Student: The target is restriction endonuclease subunit S from Enterobacterales, possibly just one domain of it.

Target sequence: MSWPMVKLGDVLSIIRGITFKPNDQVEPLSEGSTIVMRTKNVQRSGLDISDLIAVPNSFIKRDEQYLRPEDMLISSANSWDLVGKISFIEKLPANSTAGGFISIIRAKKEKVIPKYLYYWLPLEHT

Starting nanobody: QVQLVESGGGSVQAGGSLRLSCAASGTTFIIVALGWFRQAPGKEREGVAALFILAGSTYYADSVKGRFTVSLDNAKNTVYLQMNSLKPEDTALYYCAAKATYLNSSGRLVAYDYWGQGTQVTVSA

All structures and effects on binding here are computed predictions rather than measurements.

The first candidate has I53G and L109I, numbered sequentially along the nanobody. I53 in CDR2 has no steady target contact, while L109 in CDR3 rests on target M72, I86 and I105. Is this variant predicted to bind worse than the reference, our best design so far?

Tutor: Yes, worse, and it has no reliable pose. Isoleucine branches closer to the backbone than leucine and may fit that hydrophobic patch poorly, while glycine may loosen CDR2. Either swap could be responsible, and the starting design remains the reference.

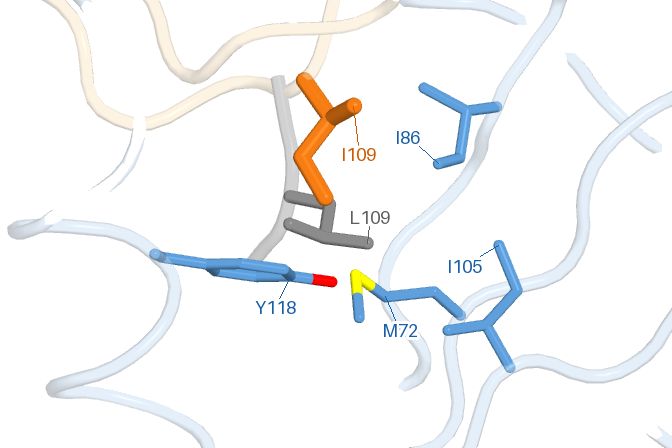
L109I beside target M72, I86 and I105, with the old side chain gray, the new one orange and target residues blue. In every panel, a dashed line is a polar contact in that particular model; some don't hold up in repeat predictions, and the text doesn't count them.

Student: I30 in CDR1 lies against target L8, I14 and I105, and A97 in CDR3 against target W80. Would the binder be expected to bind better or worse after I30R and A97P?

Tutor: Worse, apparently, so neither is kept. No trustworthy pose emerges. Arginine would bring a charge into a greasy patch, and proline could distort the base of CDR3, but their effects can't be separated.

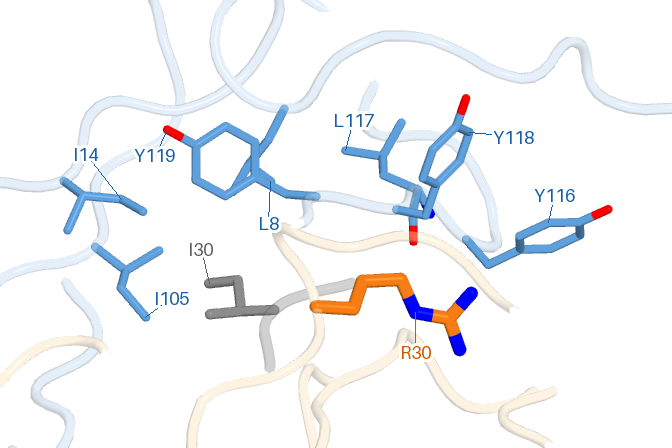
I30R near target L8, I14 and I105, with the variant laid onto the earlier design's pose.

Student: A33 in CDR1 also touches target W80. Evaluate A33N: is the prediction a better binder, a worse binder, or equivalent?

Tutor: A far worse binder, which can't be placed with confidence. In the reference, target W80 is surrounded by binder residues including A33, F37, A50, F52 and A97. Alanine probably leaves room for the indole ring, whereas the larger, polar asparagine would crowd it. A33 stays.

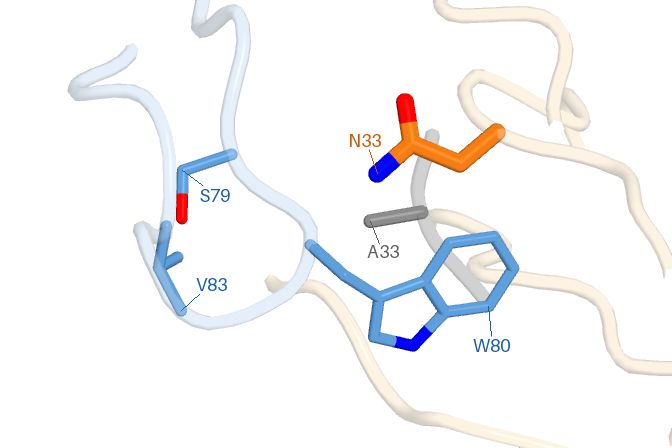
A33N with target S79, W80 and V83.

Student: F29 in CDR1 contacts target L8, L12 and I113, and A55 in CDR2 only grazes target S76 and N78. Do F29Y and A55Q weaken predicted binding?

Tutor: No, they strengthen it, and both enter the reference. Y29 merely brushes target L8. Q55, however, lies against target S76, N78 and F101, and hydrogen-bonds to S76 and the backbone of G100. A long side chain ending in an amide plausibly suits this polar loop surface, though the paired swaps leave the credit uncertain.

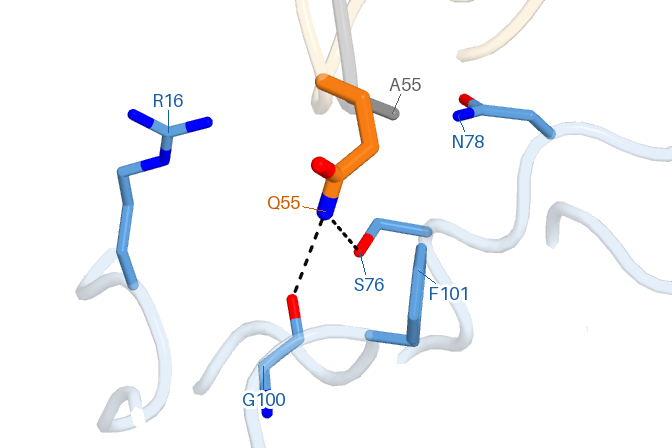
A55Q among target R16, S76, N78, G100 and F101.

Student: Next door, binder L54 sits against target S76. Is the L54P variant modelled as worse at binding than the reference?

Tutor: Yes, worse, so leucine stays. Proline still meets S76, but the pose moves. Binder I30 loses target I14, binder A111 loses target G84, and binder K99 loses its hydrogen bond to the target's W80 backbone. Proline's rigid ring may reshape CDR2 enough to disturb distant contacts.

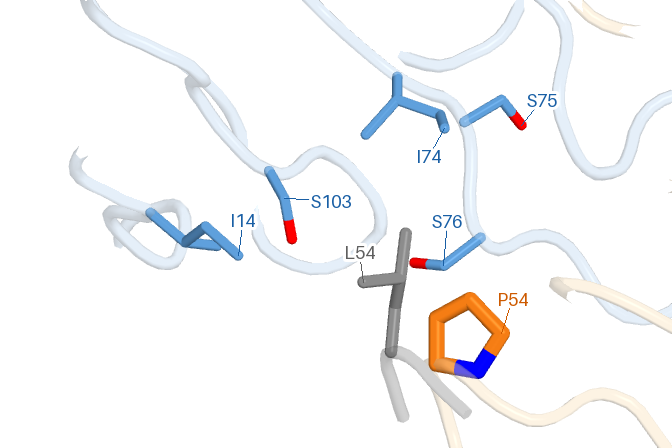
L54P near target I14, I74 and S76.

Student: In the reference, binder I30 leans on target I14. Should we expect better or worse binding after I30T?

Tutor: Far worse, with no dependable pose, and the swap is dropped. Threonine keeps the branching but is shorter and carries a hydroxyl. This spot probably needs nonpolar bulk, which would also fit the result for the candidate containing I30R.

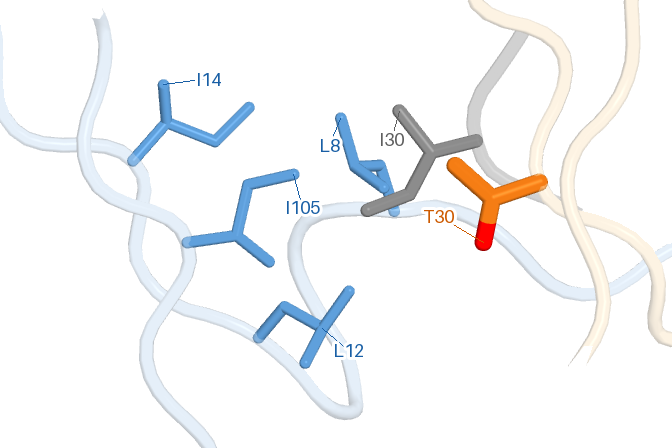
I30T with target L8, L12, I14 and I105.

Student: Binder L109 currently touches target M72 and I105. How does L109V come out in the predictions: better binder, worse binder, or equivalent?

Tutor: Worse binder, so L109 is retained. The pose changes, and valine contacts target I86 instead. Both valine and the earlier isoleucine branch next to the backbone, so leucine's shape may matter here beyond its hydrophobicity.

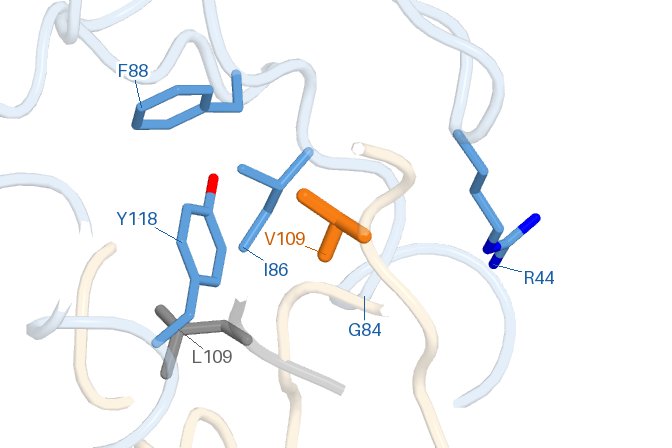
L109V near target G84, I86 and F88, with the old binder laid onto the new pose.

Student: Binder Y29 makes only glancing contact with target L8. Does Y29S weaken computed binding?

Tutor: No, binding looks unaffected, and the reference keeps Y29. Serine skims L8 too, although binder K99 loses its hydrogen bond to the backbone of target W80. The aromatic ring seems to contribute little.

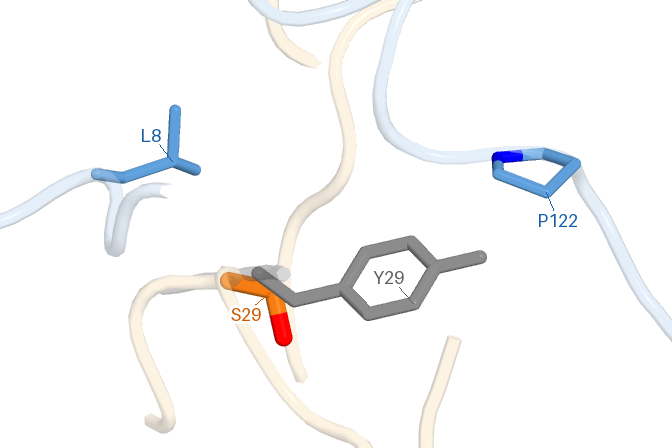
Y29S with target L8 and P122.

Student: L103 in CDR3 rests against target I113. Is the L103F variant predicted to bind worse than the reference?

Tutor: No, it's predicted to bind better, and it becomes the reference. Yet F103 has no consistent target contact. The binder also shifts, parting its I30 from target I14 and its L109 from target I105. The contacts don't explain this gain.

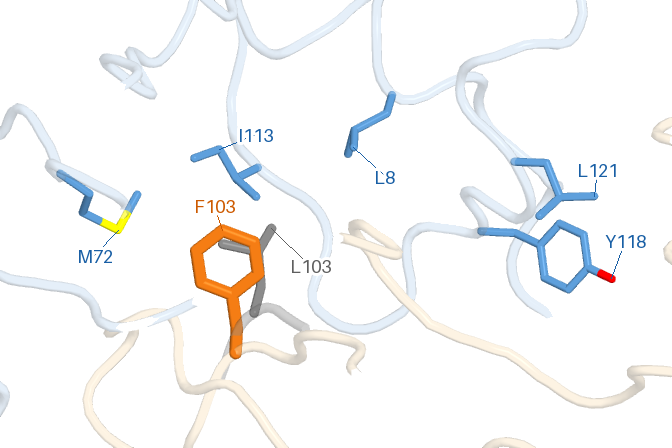
L103F near target L8, M72, I113 and Y118.

Student: V32 in CDR1 contacts target V83. Would modelled binding be better or worse after V32I?

Tutor: Worse, apparently, so this candidate is set aside. Isoleucine keeps V83 and reaches target I74, while binder I30 loses target I105. The extra carbon may nudge CDR1 in this setting, gaining one contact at the expense of another.

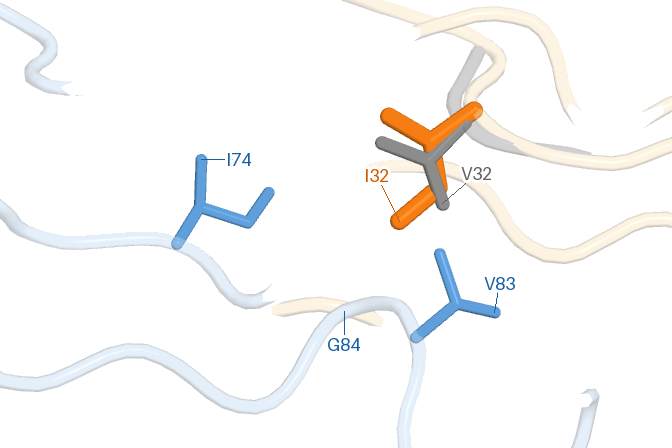
V32I beside target I74, V83 and G84.

Student: Binder V32 still sits on target V83. In CDR3, T101 lightly touches target I74 and I86, and Y112 has no lasting target contact. Evaluate V32I, T101I and Y112S together: is the expected binder better, worse, or equivalent?

Tutor: Better, and all three carry forward. I32 stays on target V83, I101 settles against target I74, and S112 has no steady partner. The pose adjusts, bringing binder F103 onto target L8 and binder L109 back to target I105.

Replacing threonine's hydroxyl with hydrocarbon may suit the nonpolar I74. Since V32I alone does worse, its companions seem to offset or alter its effect, but neither is tested separately.

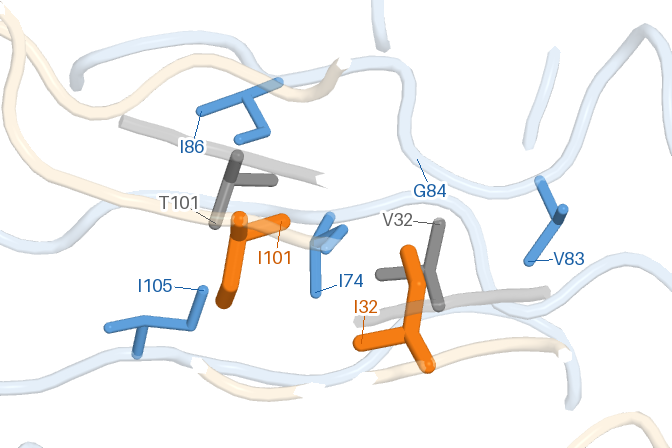
V32I and T101I with target I74, V83, I86 and I105.

Student: T28 in CDR1 just reaches target V6. Is T28N predicted to weaken binding?

Tutor: No, binding looks unchanged, so T28 stays. Asparagine brushes target M5, V6 and L8. Such faint contacts at the rim probably bury too little surface to matter.

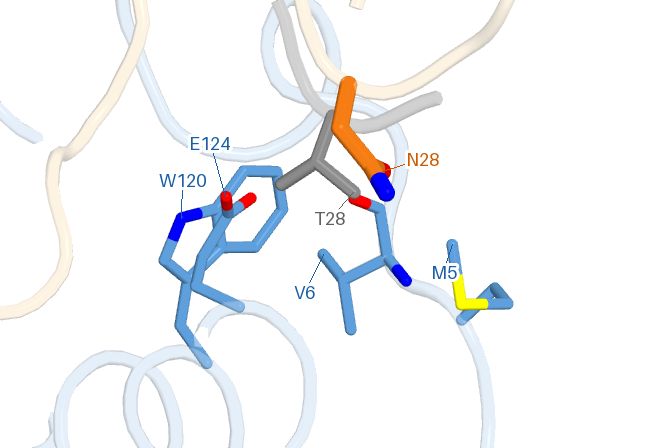
T28N near target M5, V6, W120 and E124.

Student: Binder Y29 still grazes target L8, and binder I53 has no regular partner on the target. Is the variant with Y29F and I53L expected to bind worse than the reference?

Tutor: No, they're comparable, and the reference stands. F29 touches L8 just as lightly, and L53 finds no steady contact. These are conservative swaps at positions that hardly engage the target, which may explain the tolerance.

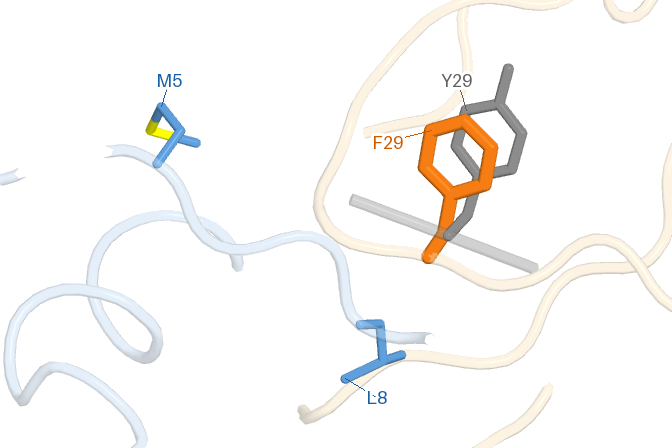
Y29F with target M5 and L8.

Student: Binder Q55 lies against target S76, N78 and F101. It hydrogen-bonds to target S76 and the G100 backbone, and through its own backbone to target R16, which binder G56 skims. Would predicted binding be better or worse after Q55E and G56Y?

Tutor: Worse, it seems, and neither is adopted. E55 forms a salt bridge with target R16 and keeps S76 and F101, but loses the N78 contact and the backbone hydrogen bonds involving R16 and G100. Y56 only grazes R16.

Glutamate's side chain can't donate a hydrogen bond as glutamine's does, which may explain losing G100. Replacing glycine could also strain the loop, so the cause remains open.

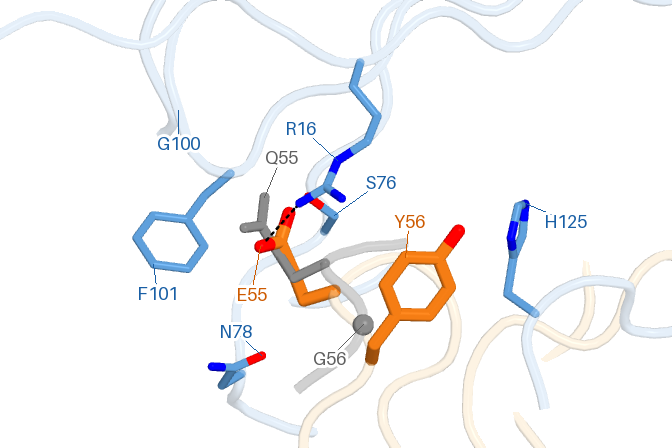
Q55E and G56Y among target R16, S76, N78, G100 and F101.

Student: Y102 in CDR3 has only a faint contact with target L8. What is the prediction for Y102L: better binder, worse binder, or equivalent?

Tutor: Equivalent, so Y102 remains. Leucine's contact with L8 is similarly faint, and binder L109 loses target I86 at no evident cost. Position 102 probably doesn't need its ring.

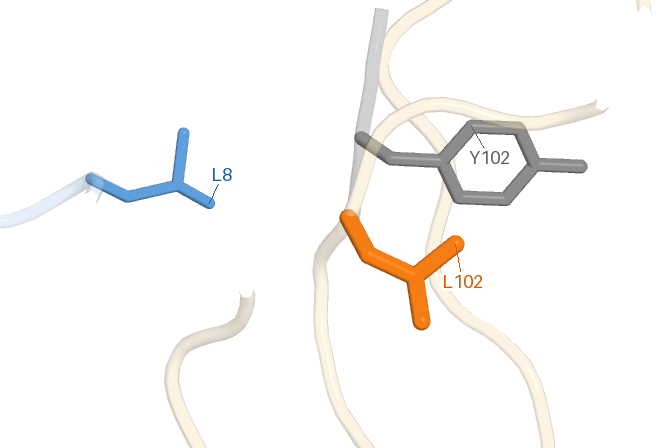
Y102L beside target L8.

Student: Which design comes out best overall?

Tutor: The one carrying F29Y, V32I, A55Q, T101I, L103F and Y112S. It is predicted to bind far better than the start, with moderate confidence in its modelled interface.

Final sequence: QVQLVESGGGSVQAGGSLRLSCAASGTTYIIIALGWFRQAPGKEREGVAALFILQGSTYYADSVKGRFTVSLDNAKNTVYLQMNSLKPEDTALYYCAAKAIYFNSSGRLVASDYWGQGTQVTVSA

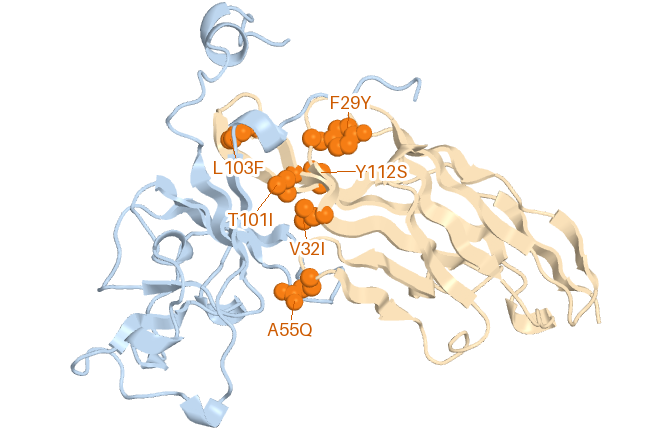
The whole final complex, with the target pale blue, the binder pale orange and side chains that differ from the start as orange spheres.

Student: What does this target want from a binder?

Tutor: The predictions favor a snug pocket for target W80, lined by the binder's small A33, A50 and A97 and aromatic F37 and F52, with hydrogen bonds from K99 and D113. Of these, only A33 is tested alone, and the result argues for keeping it small.

They also favor nonpolar side chains along the target's hydrophobic surface: binder I30 on target L8 and I14, binder L54 and I101 on target I74, and binder L109 on target M72, I86 and I105. Phenylalanine is preferred at binder position 103 and ends up on target L8 and L12, though its initial gain is unexplained. At the target loops around S76, N78 and G100, the favored design offers neutral hydrogen-bonding groups through Q55 and S57.

The predictions argue against polar residues at binder positions 30 and 33, proline at 54, branching near the backbone at 109, and the pairing of Q55E with G56Y. Positions 28, 29 and 102 look tolerant of the swaps tried, while V32I is favored only as part of a combination.